# Designing a minibinder against RimM

The target is ribosome maturation factor RimM from Spirochaetota.

Target sequence: MPSKFSTEPESLIAIGSVRTSFGVHGWVKVASHSGEWPHFYALNSVVLEDVQTGNRIPFEIEGFTMHHGGGILKFAGLDSPEKAKMLAGREILAAREFAAPLGADEWYLKDLTGLAMVTEQGGELGKIVGVIEAADDILEVRRGDGSSFMVPFRQQFVSEPDFAAQTIVLFAPWLAE

Starting binder sequence: MRRRRTEEEQRLLDLLEEYLEVRKRKKGFRYYSDYPGYRVRIPRDPGDIFEDFYRELRELYRR

In silico complex, binder last:
């Protein structure tokens, strides 16, 4: 019997990164991974992750504003440029509801990884394990034997993901042969 | 016997394989498996896939 009250960890989405300190009061310049800014105004808290070590430090957000076409953030309790500089390079992780909205034609890779790629008849070909960034994103699909095949992420080749079924359909099975 | 690919299907596979081999050797190659912020996009109004990948391959060779 599935538990209605299971406590799944909150899913965190990388929404940007810390670039450098700004000013003398502990603000930092940030980059937005989506290039959008409205969702930063709603942030109450974030987790800053060191991409090299995986170390995560939670911060409450004191403020966000735009400066010369870029965003700057103020973290609670961080009031010096020296401390702000120590955060340079960290990824800014936020709860999914505070990430930029996805377009109808977009999905987060973390939601696609692990989906079964199936034929139109339902036969499993493999599972999505990653993506190569290219003119079209190219999915890597891992077969049960450990080999892989590559699928350009286009409607001519694949369906939209079906998260209820945890599948995605490959219309061009010759890519998997 | 399994279905044989058409010539066009085989040509696309050959182009894709060449593209990936060249891409992997060039600066700026990016592969992601679990990056939490990466957004995968289906092109809204894609051009011809051969022309798109051929153009990108030409750019890689020019560098």
């Amino acid at each position: 019997m599935p538990s209605k009250f299971s406590t799944e960890p909150e899913s965190l989405i990388a929404i940007g990164s810390v670039r450098t300190s700004f000013g003398v009061h502990g603000w930092v310049k940030v980059a937005s991974h989506s290039g959008e800014w409205p969702h930063f105004y709603a942030l109450n808290s974030v987790v800053l992750e060191d991409v090299q070590t995986g170390n995560r430090i939670p911060f409450e957000i004191e403020g966000f504003t735009m400066h010369h076409g870029g965003g700057i953030l103020k973290f609670a309790g961080l009031d010096s440029p020296e401390k702000a500089k120590m955060l340079a390079g960290r990824e800014i992780l936020a709860a999914r509801e505070f990430a930029a909205p996805l377009g109808a034609d977009e999905w987060y890779l973390k939601d696609l990884t692990g989906l079964a790629m199936v034929t139109e008849q339902g036969g499993e070909l493999g599972k999505i394990v990653g993506v190569i960034e290219a003119a079209d994103d190219i999915l890597e699909v891992r077969r049960g034997d450990g080999s892989s095949f590559m699928v350009p992420f286009r409607q001519q080749f694949v369906s939209e993901p079906d998260f209820a079924a945890q599948t995605i359909v490959l219309f061009a099975p010759w890519l998997a042969e | 016997m399994r279905r044989r690919r058409t010539e066009e299907e085989q040509r696309l596979l050959d182009l894709l394989e060449e593209y990936l081999e060249v891409r992997k050797r060039k600066k700026g190659f990016r592969y992601y498996s679990d990056y939490p912020g990466y957004r995968v996009r289906i092109p809204r109004d894609p051009g011809d896939i051969f022309e798109d990948f051929y153009r990108e391959l030409r750019e890689l060779y020019r560098r």

All structures here are computed, so every effect on binding is a prediction rather than a measurement.

## Helix 1 and strand 2

The first step, L16M in binder helix 1, ranks about the same as the starting design, which remains the incumbent, or best design so far. Leu16 rests against target Pro152, and methionine keeps that contact while also reaching target Met150. A few contacts elsewhere are lost. This nonpolar patch appears to accept either hydrophobic side chain.

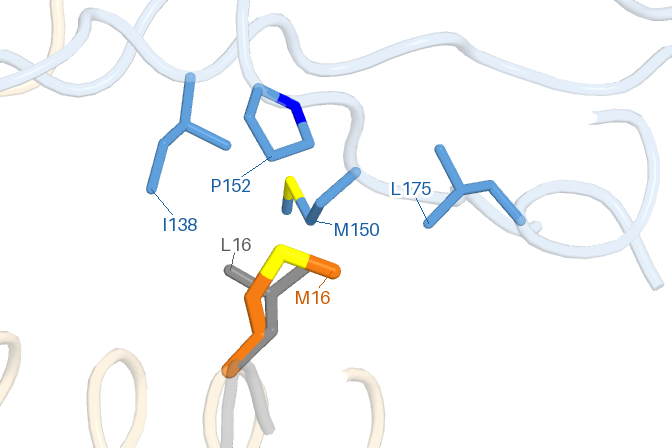
L16M is shown beside target Met150 and Pro152, with the old side chain in gray, the new one in orange and target residues in blue. Dashes in these pictures mark polar contacts in a single prediction; the text counts only contacts that most of the models share.

R41H, in strand 2, also leaves the ranking essentially unchanged and is not kept. Histidine gives up the salt bridge from Arg41 to target Glu106, but still lies against that residue and preserves the backbone hydrogen bond to target Asp137. The charge pair therefore seems dispensable.

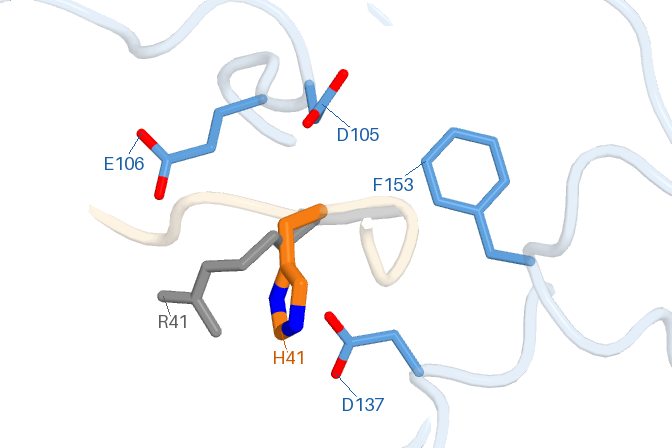
R41H is shown with target Glu106 and Asp137.

## The central loop and helix 2

With P36S, in the loop between the binder's strands, the design ranks better and becomes the incumbent. Pro36 simply leans on target Ala14. Serine hydrogen-bonds to target His33 and pairs its backbone with that of target Lys110. Its binder neighbors Tyr35 and Gly37 both gain backbone hydrogen bonds to target Ala14, although Tyr35 loses its bond to target His33. Proline restricts the chain and lacks an amide hydrogen, so replacing it plausibly lets the loop settle against the target's backbone.

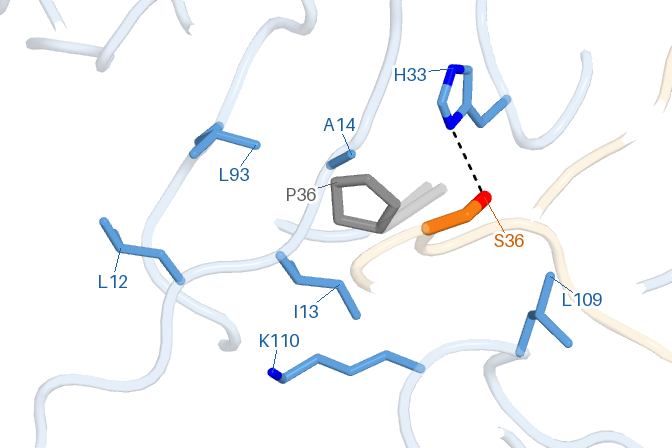
P36S is shown among target Ala14, His33 and Lys110.

Next, I49V in helix 2 ranks better and is carried forward. Both side chains touch target Arg154 and Phe157, but the shorter valine trades target Pro152 for Gln156. Binder Phe53 takes up the contact with Pro152, and binder Asp52 no longer sits close to the like charge of target Asp136. A slightly smaller branched residue may allow the helix to seat more comfortably.

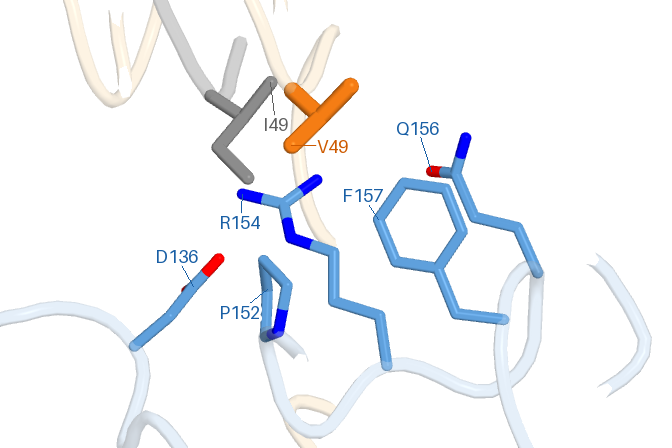
I49V is shown with target Pro152, Arg154, Gln156 and Phe157.

The combination of L12F, S33L and R39N ranks far worse and is discarded. In helix 1, Phe12 engages target Pro152, Phe157, Trp174 and Leu175, a patch that leucine only grazes. In strand 1, Leu33 loses even the faint contacts of serine. In strand 2, Arg39 has a salt bridge to target Glu36, a hydrogen bond to the backbone of target Pro101, and packing against target Ala100, Leu102, Glu106 and Tyr108. Asparagine replaces all this with a contact to target Ile15, and the binder shifts position. Losing the arginine is a plausible cause, but this step cannot separate the substitutions.

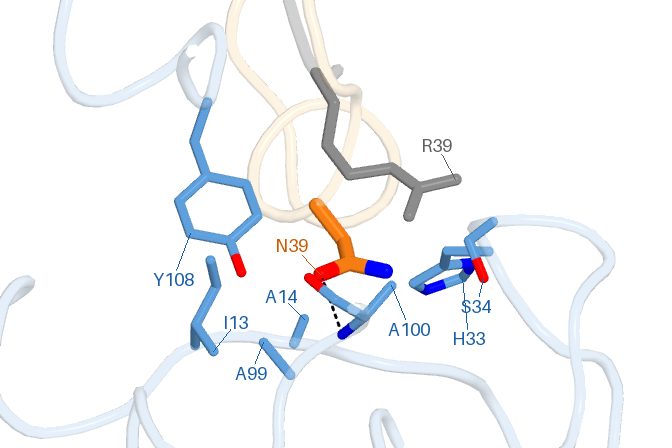
R39N is shown near target His33, Ala100 and Tyr108, with the old binder laid onto the new pose.

Together, S36M, G37I and D52E rank far worse, so the incumbent stands. Met36 loses the hydrogen bonds that serine makes to target His33 and Lys110. Ile37 touches target Ile13, His33 and Tyr108, but forfeits the backbone bond from glycine to target Ala14. In helix 2, Glu52 keeps the salt bridge to target Arg154 while approaching the negative charge of target Asp136. Bulk in the loop and charge repulsion could both contribute.

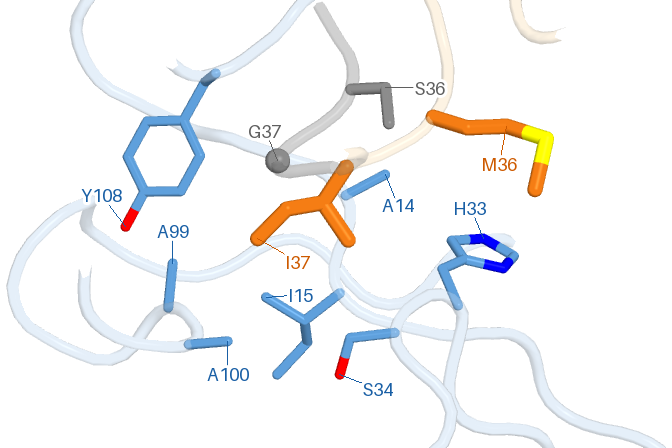
G37I and S36M are shown near target Ala14, His33 and Tyr108.

## The helices and surrounding loops

L20R, in helix 1, ranks worse and is set aside. Leu20 lies against target Ile138 and Met150. Arginine keeps Met150 and adds a hydrogen bond to target Ser148, but leaves Ile138. Near the start of the chain, binder Arg5 also loses its hold on target Trp174. A charged group seems poorly suited to this hydrophobic surface, even when it finds a polar partner.

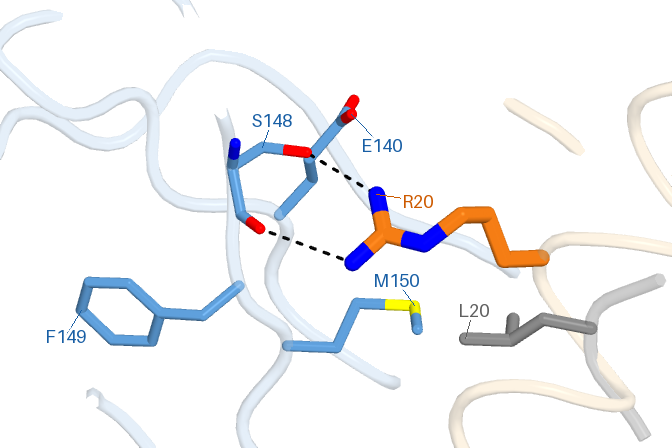
L20R is shown with target Ser148 and Met150, with the old binder laid onto the new pose.

The substitution D48E, in the loop before helix 2, ranks far worse and is not adopted. Aspartate and glutamate both only brush target Arg154. Elsewhere, binder Asp52 moves near target Asp136, and binder Arg23 loses a hydrogen bond to the backbone of target Glu133. These contacts do not explain so large a drop. Aspartate often caps the beginning of a helix, so the cause might lie within the binder's own fold.

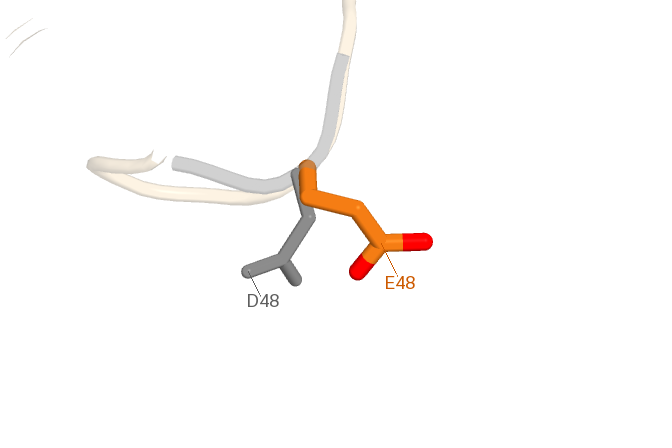
D48E is shown with no target residue close enough to be drawn.

A step combining Y32D, Y35F and R44K ranks worse, and none of them is retained. In strand 1, Tyr32 touches target His33 and Val131 and pairs with the Val131 backbone, whereas aspartate makes only glancing contacts. In the central loop, Tyr35 hydrogen-bonds to target Glu49 and the backbone of Ala14, and rests on target Ala14, Leu93 and Lys110. Phenylalanine, lacking the hydroxyl, touches only target His33. In the loop after strand 2, Lys44 fails to keep the arginine's salt bridge to target Asp105. Each position loses something, so the cost cannot be assigned to any one.

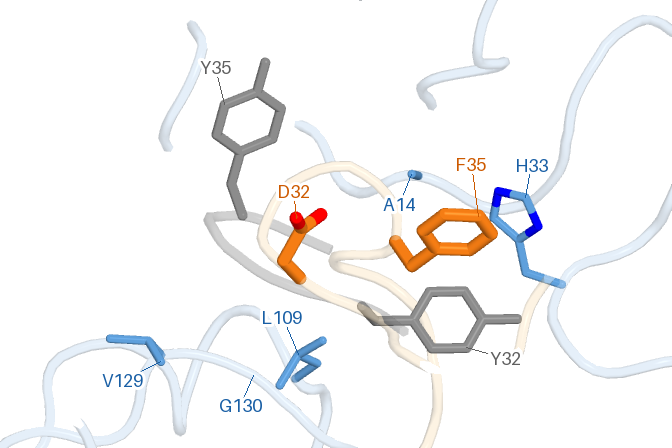
Y35F and Y32D are shown near target Ala14, His33 and Val129, with the old binder laid onto the new pose.

E9Q, in helix 1, ranks level with the incumbent, which stays in place. Glutamate both hydrogen-bonds to target Trp174 and packs against it, while the similarly sized glutamine keeps only the packing. Neither the charge nor that hydrogen bond appears essential.

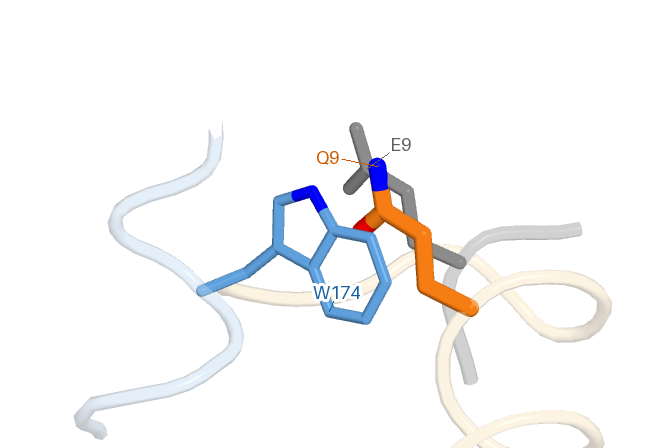
E9Q is shown beside target Trp174.

When R5M, D34K and D52Y are introduced together, the design ranks far worse and is dropped. Arg5, in the N-terminal loop, hydrogen-bonds to the backbone of target Trp174 and Glu177, which the methionine side chain cannot do. In the central loop, Lys34 loses the backbone hydrogen bond to target Thr113. Tyr52 lies against target Arg154 but cannot form the aspartate's salt bridge. Polar anchors vanish at separate sites, and their individual importance is unresolved.

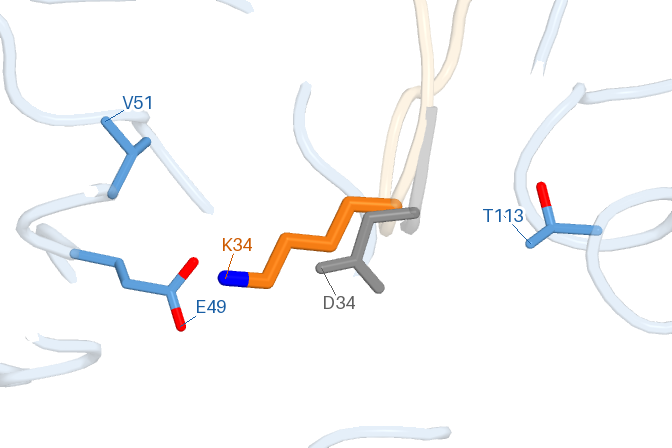
D34K is shown near target Glu49, Val51 and Thr113.

R3H, Y19F and V49R as a group rank far worse, leaving the incumbent unchanged. Near the N-terminus, Arg3 has only fleeting contacts, and histidine has no stable ones. In helix 1, Phe19 retains target Ile138 but loses target Ala134. Arg49 abandons the valine's packing against target Gln156 and Phe157 and hardly reaches target Arg154. Placing a long, positive side chain beside a target arginine is a likely liability, although it is not tested alone.

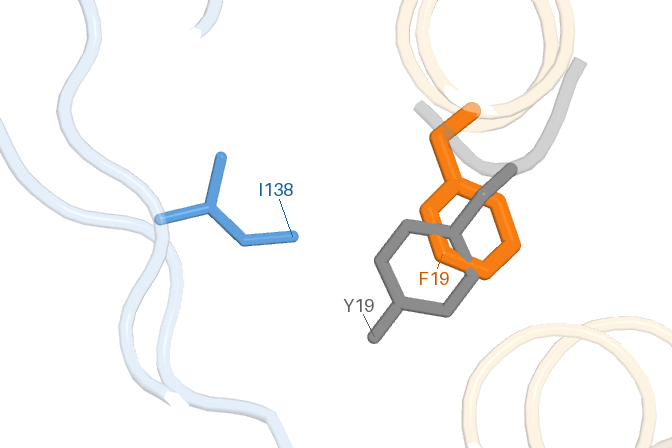
Y19F is shown beside target Ile138, with the old binder laid onto the new pose.

The set R2K, E9Y and E56K likewise ranks far worse and is rejected. None of the new side chains holds a lasting contact. Position 2, at the N-terminus, loses a light touch on target Glu177, position 9 leaves target Trp174, and position 56 in helix 2 leaves target Ala135. Binder Arg5 also loses its hydrogen bonds to the target's C-terminal backbone. Since glutamine is tolerated at position 9, the bulk of tyrosine is a more plausible problem there than the missing charge, but the other substitutions may matter too.

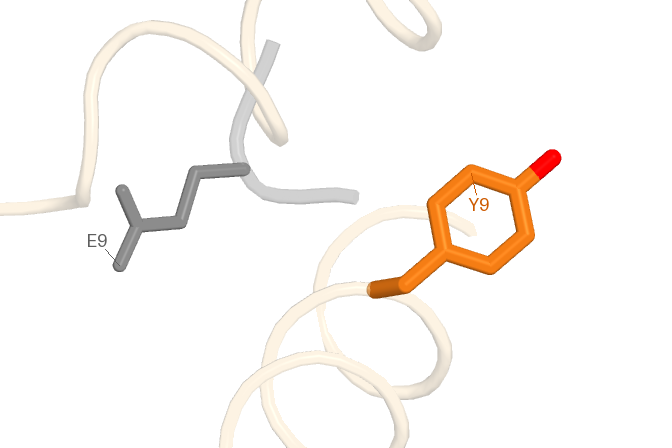
E9Y is shown with the old binder laid onto the new pose and no target residue near enough to be drawn.

Applying R23A, D34G and E56A gives a design that ranks better and becomes the incumbent. In helix 1, Ala23 gives up the arginine's hydrogen bond to the backbone of target Glu133. Gly34 keeps the backbone bond to target Thr113, and Ala56 only skims target Ala135, on which glutamate rests. Binder Ser36 gains a contact with target Leu109, while binder Asp52 again lies near target Asp136. The contacts do not readily account for the gain. Alanine favors helices and glycine accommodates tight turns, so the group may support the bound shape.

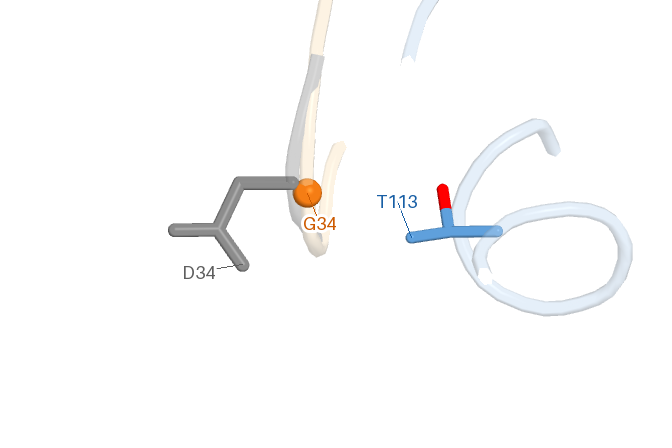
D34G is shown beside target Thr113.

## Side chains of the strands

Y31D, in strand 1, ranks worse and is not kept. Tyr31 spreads across target Gly130, Val131, Ile132 and Glu140 and hydrogen-bonds to Glu140. Aspartate scarcely touches Val131 and Ile132, and neighboring binder Tyr32 loses its packing against target His33 and Val131. A short acid presumably can neither cover this surface nor partner the target's glutamate.

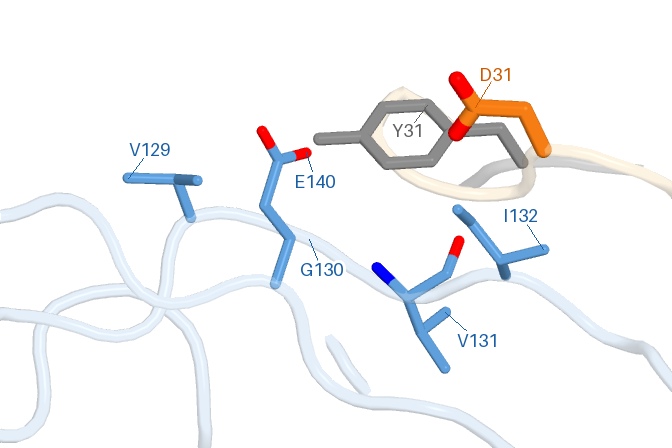
Y31D is shown with target Gly130, Val131, Ile132 and Glu140.

R39M, in strand 2, ranks far worse and does not replace the incumbent. The variant cannot be placed on the target with confidence, so its contacts are unknown. Methionine offers a long nonpolar chain, but lacks the charged tip with which Arg39 reaches target Glu36 and the backbone of Pro101. This isolated substitution suggests that packing alone is insufficient here, consistent with the earlier variant containing Asn39.

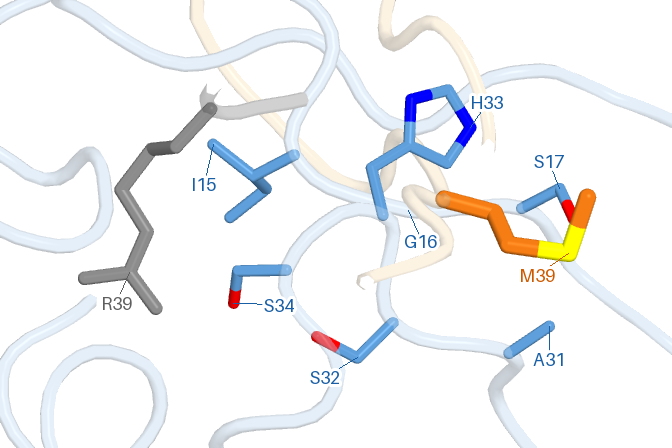
R39M is shown near target Ile15, His33 and Ser34, with the variant laid onto the earlier design's pose.

## The assembled interface

The best design overall carries R23A, D34G, P36S, I49V and E56A. It ranks far better than the start, and its interface is predicted with confidence.

Final binder sequence: MRRRRTEEEQRLLDLLEEYLEVAKRKKGFRYYSGYSGYRVRIPRDPGDVFEDFYRALRELYRR

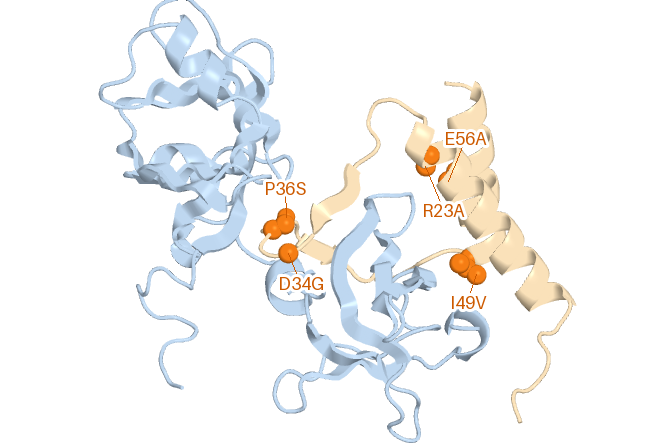
The final complex is shown with the target in pale blue, the binder in pale orange and the side chains that differ from the start as orange spheres.

The predictions favor a binder whose strands pair with the target's backbone. Binder Arg30 and Tyr32 pair with target Glu133 and Val131, while binder Tyr38, Val40 and Ile42 pair with target Leu109, Trp107 and Asp105. The loop between the strands does best with small residues, Gly34, Ser36 and Gly37, which hydrogen-bond to the target through their backbone. Among side chains, single substitutions support arginine at binder position 39, facing target Glu36, and tyrosine at 31, facing target Ile132 and Glu140.

On the binder's helices, the predictions favor leucine or methionine at 16, hydrophobic leucine at 20, and compact valine at 49 beside target Phe157, preceded by aspartate at 48. Positions 9 and 41 tolerate glutamine and histidine, respectively. The substitutions to avoid are proline at 36, arginine at 20, aspartate at 31, glutamate at 48 and methionine at 39. Bulky residues in the central loop, arginine at 49 and the loss of binder Arg5 or Asp52 also look unfavorable, though that evidence comes only from combined substitutions.